# Antibody variants against a putative pre-16S rRNA nuclease

The target is a putative pre-16S rRNA nuclease from Candidatus Peregrinibacteria: MRLLSLDVGGKRTGVAYYDDATDIVLPLDTITHPSDEMLIEHVRALCSERNIDRVIVGLPLLPSGKEGAQSRATRAVADRLQATGIDVLLLDERYTTEALDNPDAAAACTLLRTYIERKDRGRS

The starting antibody Fv, with heavy (H:) and light (L:) chains each numbered sequentially: VH: QVQLVQSGAEVKKPGASVKVSCKAFGYALKYLFVHWVRQAPGQGLEWVGWIYFVNGKTRYAQKFQGRVTMTRDTSISTAYMELSRLRSDDTAVYYCARLPFFGSYNKHSWGQGTMVTVSS VL: DIQMTQSPSSVSASVGDRVTIACQASQYINTLLNWYQQRPGKAPQLLIYKASTLQSGVPSRFSGSGSGTDFTLTINSLQPEDFATYYCQQDDLTSTTFGGGTKLEIK

Modelled complex:
């Protein structure tokens, strides 16, 4: 099982990778995108190159748990990715962010670790 | 720019062990991932293994299984490779490296190499 | 483990020649292959990643091609600084392997 995670921003998206054969979360290079179309094209290329099974997209909810403008923009990106045939899952982004030398990848790594840990707990 | 700096050359007798260090500069410790690659004089590159700094997880090439141990000290951003029961054919330059991987092609570097000479 | 087979093991050529170096993987690896140049006494340097993408600063006389199991490095119009050893490398954390190398020598 190979996963990507995305922390979608307006012009920059943090990316992380996971492969259950190694059980390692690895930060990838930030995607710099002038448009959503270029982000979607880049993610499609990564999914094809790495045979990605699922993309985890962080959903930036307001502190109240309601959606704001940012979460609606992120959901639109996720919907477009799904329309291309990619298996996409939205995950509540209110989980913690770790410090890295690449802040965009830090959030993406946290999303993957949260998803993996929750999936493991759900088995018990 | 990211940089890997290795410990100095070593001369060992057959049957001894050697421990080579590799200090990382410019990397965040959390997801640092270090490969070890060796090259005997006049020979090609041979992968020894890798260590993942988050949890110290390792993977070794089968040829070295049982003789190599890789460790790290996150407090000083340093990886170590220890090779035991040295033989004359272990004489090589030992590199630590961050190799390009998984769409992470702008964060790669090689250490300067550590010459390990095994002679009686 | 995936085996990487390079050919030829050495080649003699003149400045201005075109040289082609082959690399075969024992299993399908998509485009996950890198090429390195190593000059004597130096660490290897990345030339090409993802089979065909030139690393920044690499001259355009270098090109890479292939996918699946068969990959090629081509050097057009050899220069004196191109006489070195070249390695392919499979880009995977479960099995990271190098080809045996191809030494490019002055004829």
């Amino acid at each position: 099982m190979r996963l990507l995670s995305l922390d979608v921003g307006g012009k920059r998206t943090g990316v992380a990778y996971y492969d259950d054969a190694t059980d390692i979360v690895l930060p990838l290079d930030t995607i710099t995108h002038p448009s959503d179309e270029m982000l979607i094209e880049h993610v499609r290329a990564l999914c094809s190159e790495r045979n990605i099974d699922r993309v985890i997209v962080g959903l930036p909810l307001l502190p109240s748990g309601k959606e704001g403008a940012q979460s609606r923009a992120t959901r639109a990106v996720a919907d477009r990715l799904q329309a291309t045939g990619i298996d996409v899952l939205l995950l509540d982004e209110r989980y913690t962010t770790e410090a890295l030398d690449n802040p965009d990848a830090a959030a993406a790594c946290t999303l993957l670790r949260t998803y993996i840990e929750r999936k493991d707990r759900g088995r018990s | 720019q990211v940089q890997l700096v290795q410990s100095g050359a070593e001369v060992k007798k057959p049957g001894a062990s050697v421990k080579v260090s590799c200090k990382a500069f410019g990397y965040a410790l959390k997801y640092l991932f270090v490969h070890w690659v060796r090259q005997a004089p006049g020979q090609g590159l041979e992968w020894v293994g890798w260590i993942y700094f988050v949890n110290g997880k390792t993977r070794y090439a089968q040829k070295f299984q049982g003789r190599v141990t890789m460790t790290r000290d996150t407090s000083i951003s340093t990886a170590y490779m220890e090779l035991s029961r040295l033989r004359s054919d272990d004489t090589a330059v030992y590199y630590c490296a961050r190799l390009p991987f998984f769409g992470s092609y702008n964060k790669h570097s090689w250490g300067q190499g550590t010459m390990v000479t095994v002679s009686s | 483990d995936i085996q990487m087979t390079q050919s030829p093991s050495s080649v003699s050529a003149s400045v201005g020649d075109r040289v082609t170096i082959a690399c075969q993987a024992s299993q399908y690896i998509n485009t996950l292959l890198n090429w390195y140049q190593q000059r004597p006494g130096k660490a290897p340097q990345l030339l090409i990643y993802k089979a065909s993408t030139l690393q920044s600063g690499v001259p355009s006389r270098f090109s890479g091609s292939g996918s699946g199991t068969d990959f090629t490095l081509t050097i057009n119009s050899l220069q004196p600084e191109d006489f070195a050893t070249y390695y392919c490398q499979q880009d995977d954390l479960t099995s990271t392997t190098f080809g045996g190398g191809t030494k490019l020598e002055i004829k």

Every structure here is modeled, and every statement about binding is a prediction drawn from those models rather than a measurement.

## The heavy-chain loops near target residues 22 to 26

The first variant is H:G26R + H:K57E. H:Gly26 has no steady target contact, while H:Lys57 hydrogen-bonds to the backbone of target Thr22. With these edits, predicted association deteriorates sharply, and the starting design stays. The model cannot place the antibody with confidence, so there are no contacts to interpret.

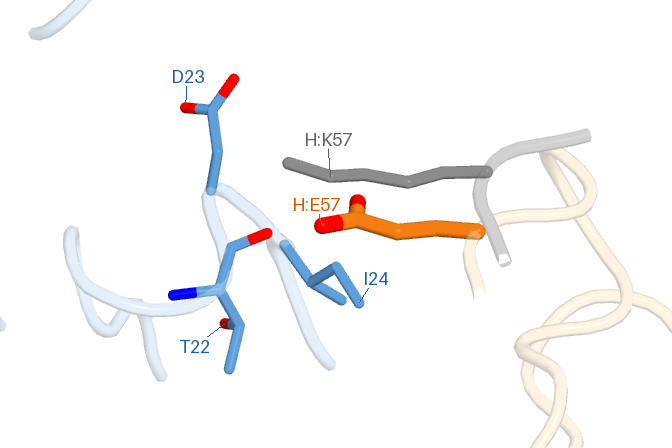
H:K57E beside target Thr22, Asp23 and Ile24, with the old side chain gray, the new one orange and target residues blue. Each close-up shows one of several predicted models, with close polar atoms joined by dashes; the text counts only contacts that most of the models share.

In H:Y52F + H:K107V, the original H:Tyr52 rests on target Ile24 and hydrogen-bonds to the Val25 backbone, while H:Lys107 has no steady partner. Introducing the pair is predicted to raise binding, making this the best design so far. H:Phe52 gives up the hydrogen bond and lies against target Ile24 and Leu26, and H:Val107 makes no lasting contact. This comparison cannot tell us which edit helps.

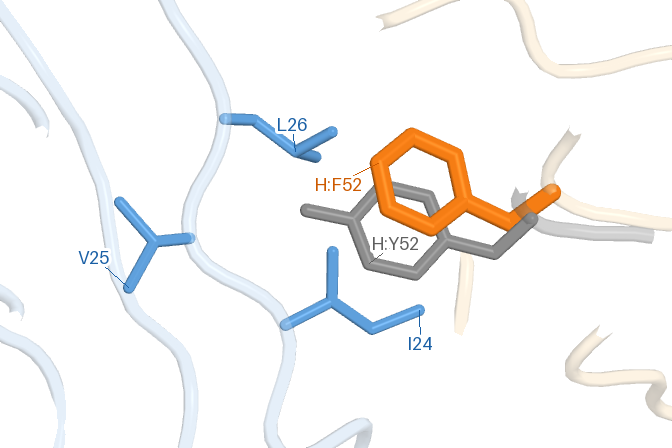
H:Y52F beside target Ile24, Val25 and Leu26.

## CDR-H3 and its surroundings

H:F102Y + L:N30S changes both chains. H:Phe102 sits in a pocket formed by target Tyr17, Leu28, Leu46, Glu49, Arg50 and Ile52. L:Asn30 touches target Glu49 and hydrogen-bonds to the Ser48 backbone. This form is predicted to perform worse than the best design so far and is set aside. H:Tyr102 hydrogen-bonds to target Glu49 but loses Tyr17, Leu28 and Ile52, while L:Ser30 drops the backbone bond. The added hydroxyl may draw the ring away from its hydrophobic partners, though either edit could be responsible.

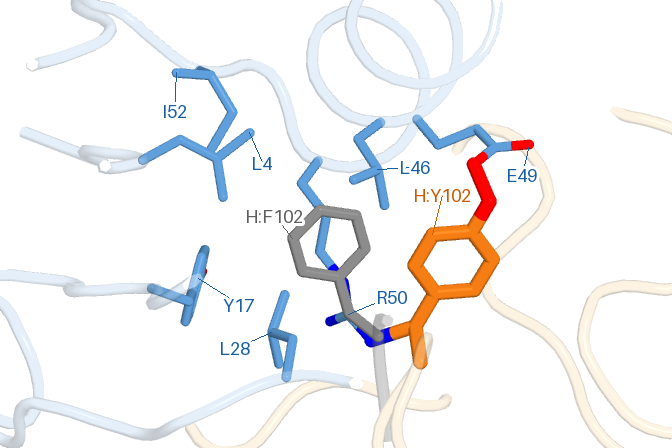
H:F102Y among target Tyr17, Leu28, Leu46, Glu49, Arg50 and Ile52.

H:K57L + H:F102E replaces the same ring, along with the lysine contacting target Thr22 and Ile24. The variant is a far weaker predicted binder and is dropped. H:Leu57 still touches both residues, without the hydrogen bond. H:Glu102 forms a salt bridge with target Arg50 but lies near the like-charged Glu49, and L:Asp92 loses its own bridge to that arginine. Placing a carboxylate among leucines probably costs more than the new bridge returns.

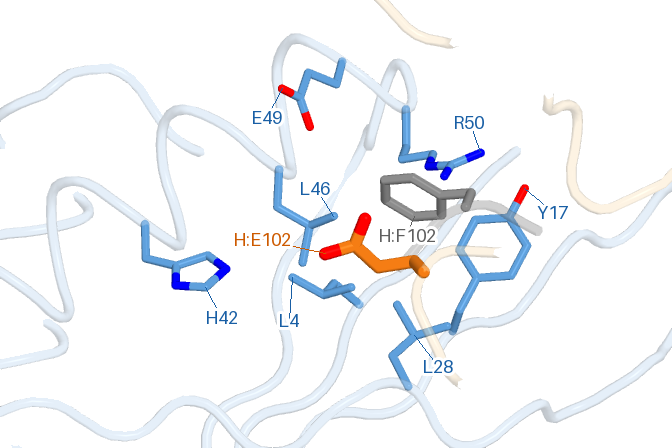
H:F102E among target Leu28, Leu46, Glu49 and Arg50.

H:V107K restores lysine where valine has no steady contact. The modeled complex is likely looser, so valine stays. H:Lys107 gains a salt bridge with target Asp29, but H:Tyr105 loses its backbone hydrogen bond to that residue and H:Asn106 loses its contact too. The lysine may disturb how the loop meets the aspartate. Because this edit stands alone, it suggests that H:K107V contributes to the earlier gain.

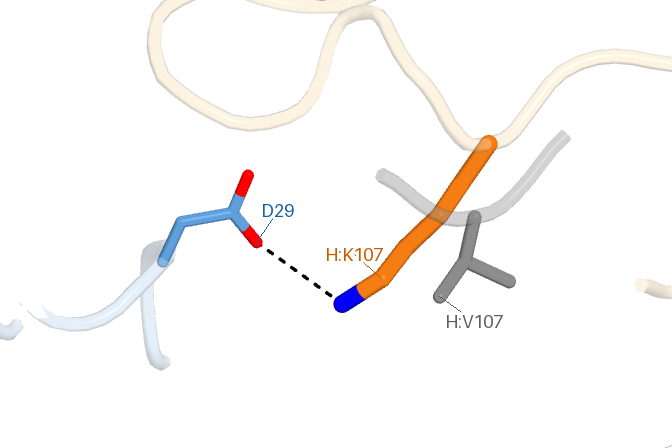
H:V107K beside target Asp29.

## CDR-L3 and the first loop of each chain

In L:N30K + L:D92Q, the old asparagine contacts target Ser48 and Glu49. L:Asp92 forms a salt bridge with target Arg50 while sitting near the like-charged Asp19. With this pair, predicted association deteriorates greatly, and neither edit is kept. L:Lys30 hydrogen-bonds to target Asn51 and the Ser48 backbone, but L:Gln92 only grazes target Arg2 and Arg50. Losing the attraction to arginine may outweigh any relief from repulsion.

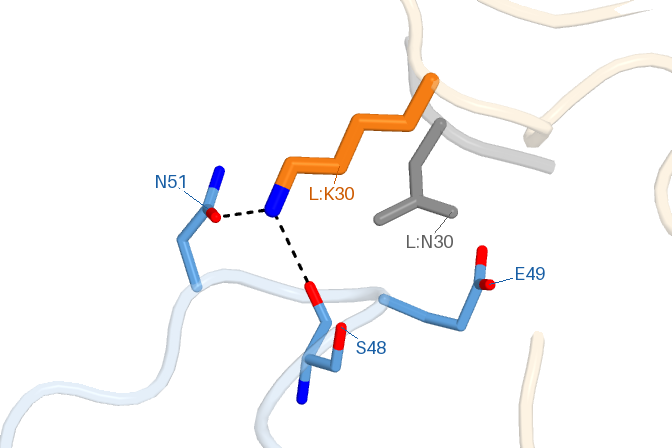
L:N30K beside target Ser48, Glu49 and Asn51.

H:K30Y + L:D92Q replaces that bridging aspartate again, together with H:Lys30, which has no steady contact in the best design so far. Introducing these edits is expected to lower binding sharply, and both are discarded. H:Tyr30 finds no partner, and L:Gln92 scarcely reaches target Arg50. The shared edit makes the missing negative charge a likely cause, although it is not isolated.

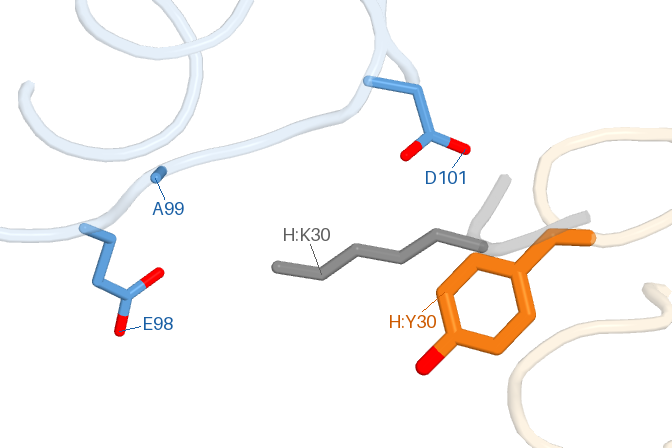
H:K30Y near target Glu98, Ala99 and Asp101.

L:T94V replaces a threonine resting against target Ala21. This form is predicted to perform on a par with the best design so far, which is retained. L:Val94 only brushes target Asp19, Ala21 and Thr22. The two side chains are similar in size, so the hydroxyl appears to matter little.

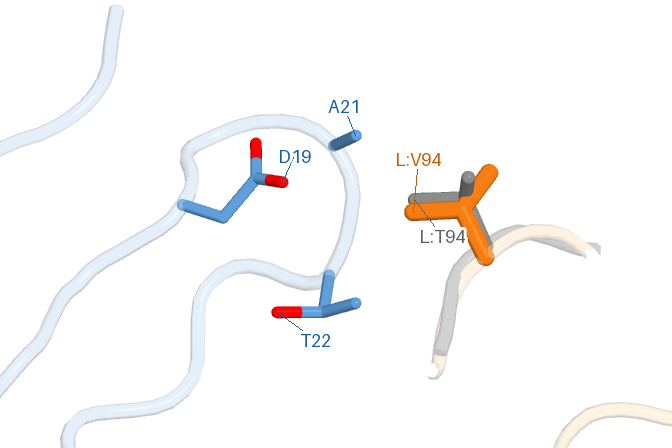
L:T94V near target Asp19, Ala21 and Thr22.

## The heavy chain's hydrophobic contacts

H:F33L replaces a ring lying against target Ile24 and Leu26. The variant is a stronger predicted binder and becomes the best design so far. H:Leu33 keeps only the contact with target Leu26, so the contacts do not explain the gain. A smaller hydrophobic side chain may fit more easily among the neighboring rings.

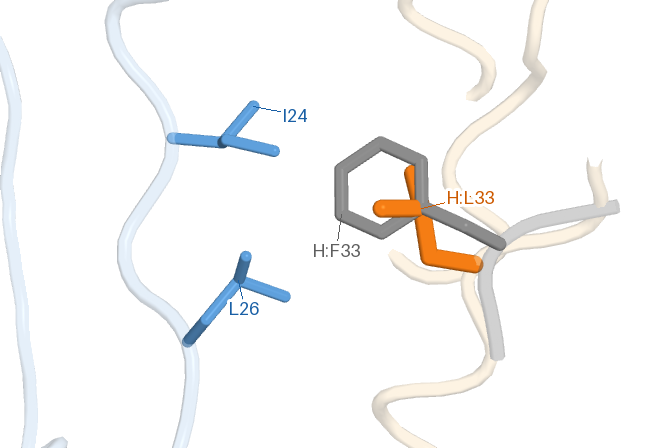
H:F33L beside target Ile24 and Leu26.

H:F102I changes the ring that now touches target Tyr17, Leu28, Leu46, Glu49 and Arg50. The modeled complex is likely looser, and phenylalanine stays. Of these partners, H:Ile102 retains only Glu49 and Arg50. Hydrophobicity alone seems insufficient, since a shorter, branched side chain probably cannot span the pocket.

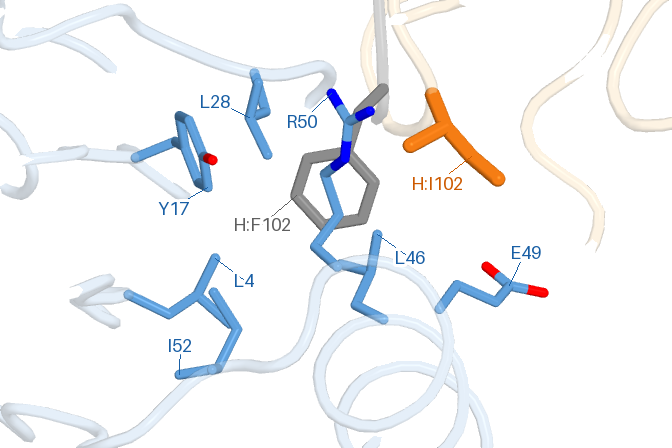
H:F102I among target Tyr17, Leu28, Leu46, Glu49 and Arg50.

## CDR-H2 and CDR-L3

In H:K57Y + L:D91Q, both old residues form salt bridges. H:Lys57 now pairs with target Asp23 and touches Ile24, while L:Asp91 pairs with target Arg50 and adds a backbone hydrogen bond. With these edits, predicted association seems to hold, and the best design so far is unchanged. H:Tyr57 lies against target Asp23 and Ile24, and L:Gln91 has no steady contact. Either these bridges contribute little or the tyrosine's packing offsets their loss.

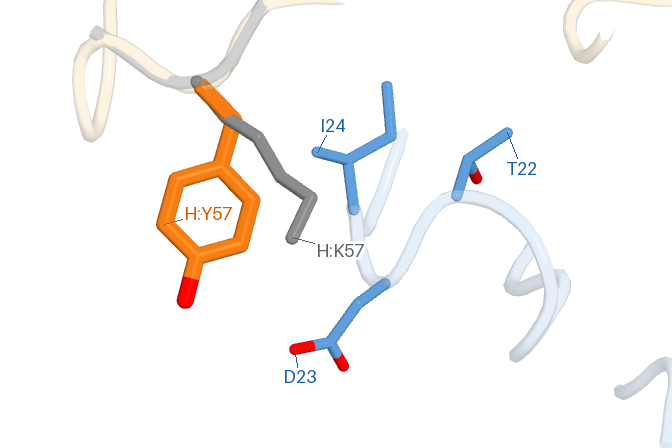
H:K57Y beside target Thr22, Asp23 and Ile24.

L:D92S + L:L93S replaces the other aspartate paired with target Arg50, plus a leucine that skims target Thr22, Ile24 and Leu26. Introducing both serines is predicted to lower binding greatly, so neither is kept. L:Ser92 hardly touches the arginine, L:Ser93 has no steady partner, and H:Phe102 loses target Leu28 and Leu46. This light-chain loop may therefore help seat CDR-H3.

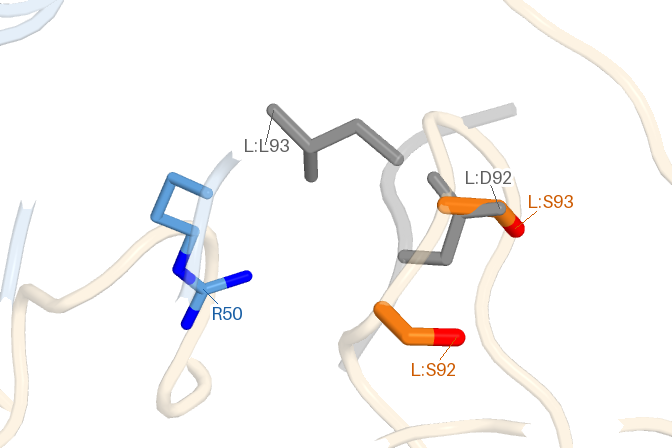
L:D92S + L:L93S near target Arg50, with the old binder laid onto the new pose.

H:W50H replaces a tryptophan covering target Thr22 and Ile24. This form is predicted to perform worse than the best design so far and is dropped. H:His50 makes no steady contact, and L:Asp91 loses its bonds to target Arg50, although L:Leu93 gains some packing. The smaller, more polar ring probably cannot cover the same surface.

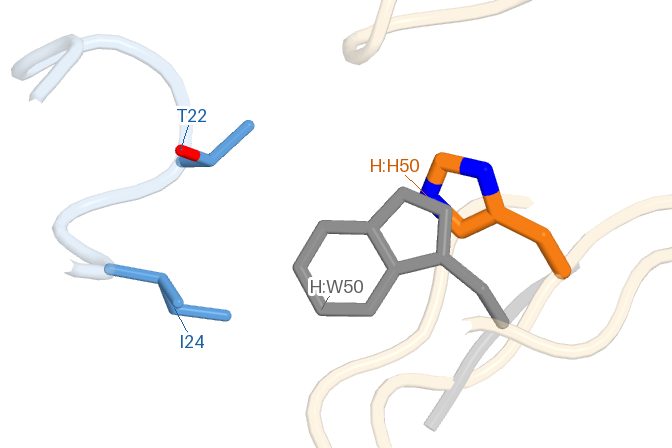
H:W50H beside target Thr22 and Ile24.

## Along target residues 24 to 28

In H:F52Y + H:S104N, the old phenylalanine touches target Ile24 and Leu26, and the serine touches target Leu28. The variant is predicted to be about equally effective and is not carried forward. H:Tyr52 regains its hydrogen bond to the target Val25 backbone, and H:Asn104 adds one to the target Pro27 backbone. Meanwhile, L:Asp91 loses its bonds to target Arg50, which may cancel those gains.

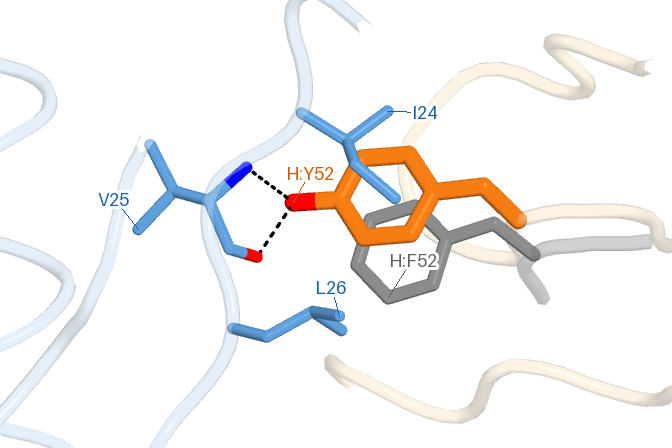
H:F52Y, from the variant with H:S104N, beside target Ile24, Val25 and Leu26.

H:A28E + H:F52Y changes the same ring on target Ile24 and Leu26, along with an alanine that has no steady contact. The modeled complex is likely tighter, and it becomes the best design so far. H:Tyr52 again bonds to the target Val25 backbone, H:Tyr31 gains packing against target Arg113, and L:Asp91 keeps its salt bridge. H:Glu28 has no steady partner but could act through longer-range electrostatics, so neither edit can take sole credit.

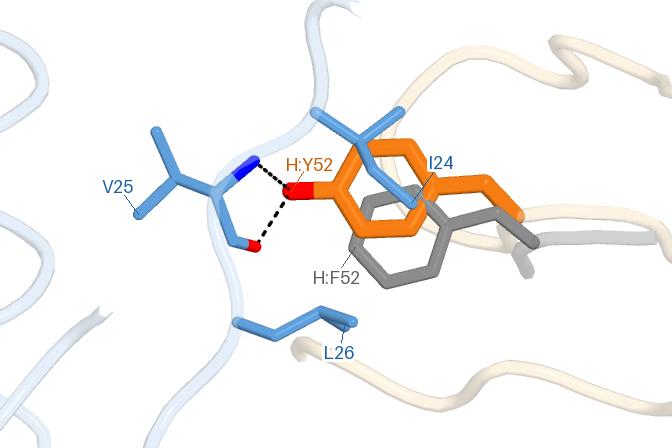
H:F52Y, from the variant with H:A28E, beside target Ile24, Val25 and Leu26.

## The tip of CDR-H3

H:F102G + L:T94S replaces the ring in the target pocket and the threonine on target Ala21. With these edits, predicted association deteriorates, and both are set aside. H:Gly102 makes only glancing contact with target Leu28 and Arg50, and L:Ser94 touches the target only lightly. H:Phe101 gains contact with the arginine, but probably cannot compensate for the vacated pocket.

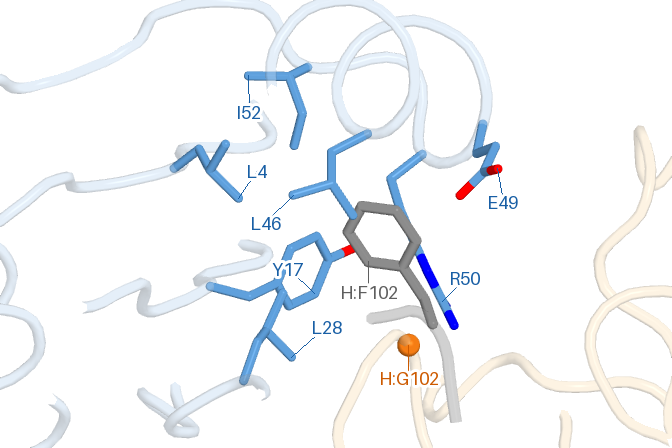
H:F102G among target Tyr17, Leu28, Leu46, Glu49, Arg50 and Ile52.

In H:E28Q + H:G103W, the glutamate has no steady contact, and the glycine shares a backbone-to-backbone hydrogen bond with target Asp29. Introducing the pair is predicted to lower binding sharply, so it is discarded. H:Gln28 also lacks a partner. H:Trp103 keeps the backbone bond, meets target Ala45, Leu46 and Glu49, and hydrogen-bonds to the last, while L:Asp91 loses its salt bridge. Despite the added contacts, the bulky ring may strain a loop that suits glycine, though losing the charge of H:Glu28 could also matter.

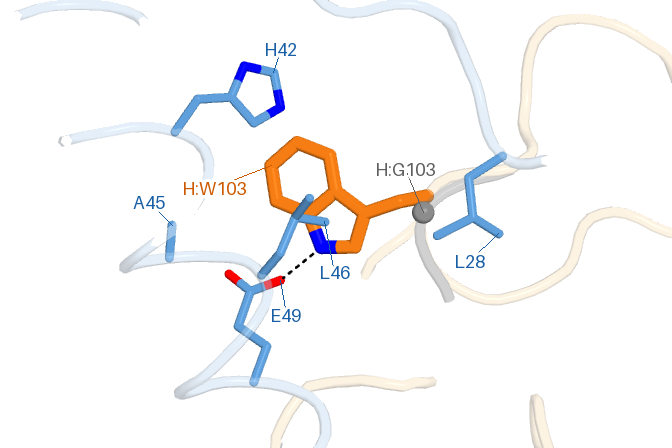
H:G103W beside target Ala45, Leu46 and Glu49.

## The whole interface

The overall best design carries H:A28E + H:F33L + H:K107V and is predicted to bind far better than the start: VH: QVQLVQSGAEVKKPGASVKVSCKAFGYELKYLLVHWVRQAPGQGLEWVGWIYFVNGKTRYAQKFQGRVTMTRDTSISTAYMELSRLRSDDTAVYYCARLPFFGSYNVHSWGQGTMVTVSS VL: DIQMTQSPSSVSASVGDRVTIACQASQYINTLLNWYQQRPGKAPQLLIYKASTLQSGVPSRFSGSGSGTDFTLTINSLQPEDFATYYCQQDDLTSTTFGGGTKLEIK

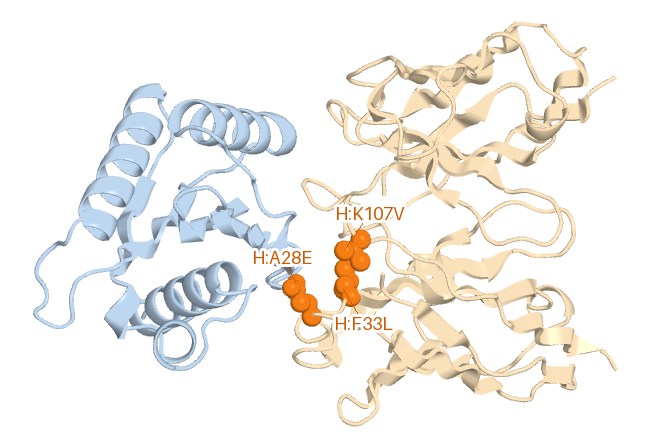
The final complex, with the target pale blue, the binder pale orange and side chains that differ from the start as orange spheres.

The predictions favor H:Phe102 in the pocket around target Leu28 and Leu46, since every variant with a smaller or more polar residue there fares worse. Nearby, they favor a CDR-H3 backbone that hydrogen-bonds to target Asp29, with H:Val107 rather than lysine and, less certainly, a small H:Gly103.

Around target Ile24 and Leu26, they favor the broad ring of H:Trp50 and the more compact H:Leu33. The best design has H:Tyr52, although its advantage over phenylalanine is never isolated. Near target Arg50, they favor keeping the acidic L:Asp92: every variant lacking it falls far behind, though each carries a second edit. L:Asp91 and L:Thr94 appear more tolerant.

The models argue against putting charge in the hydrophobic pocket, shrinking H:Trp50 or H:Phe102, and adding a salt bridge or bulky ring at the expense of existing contacts.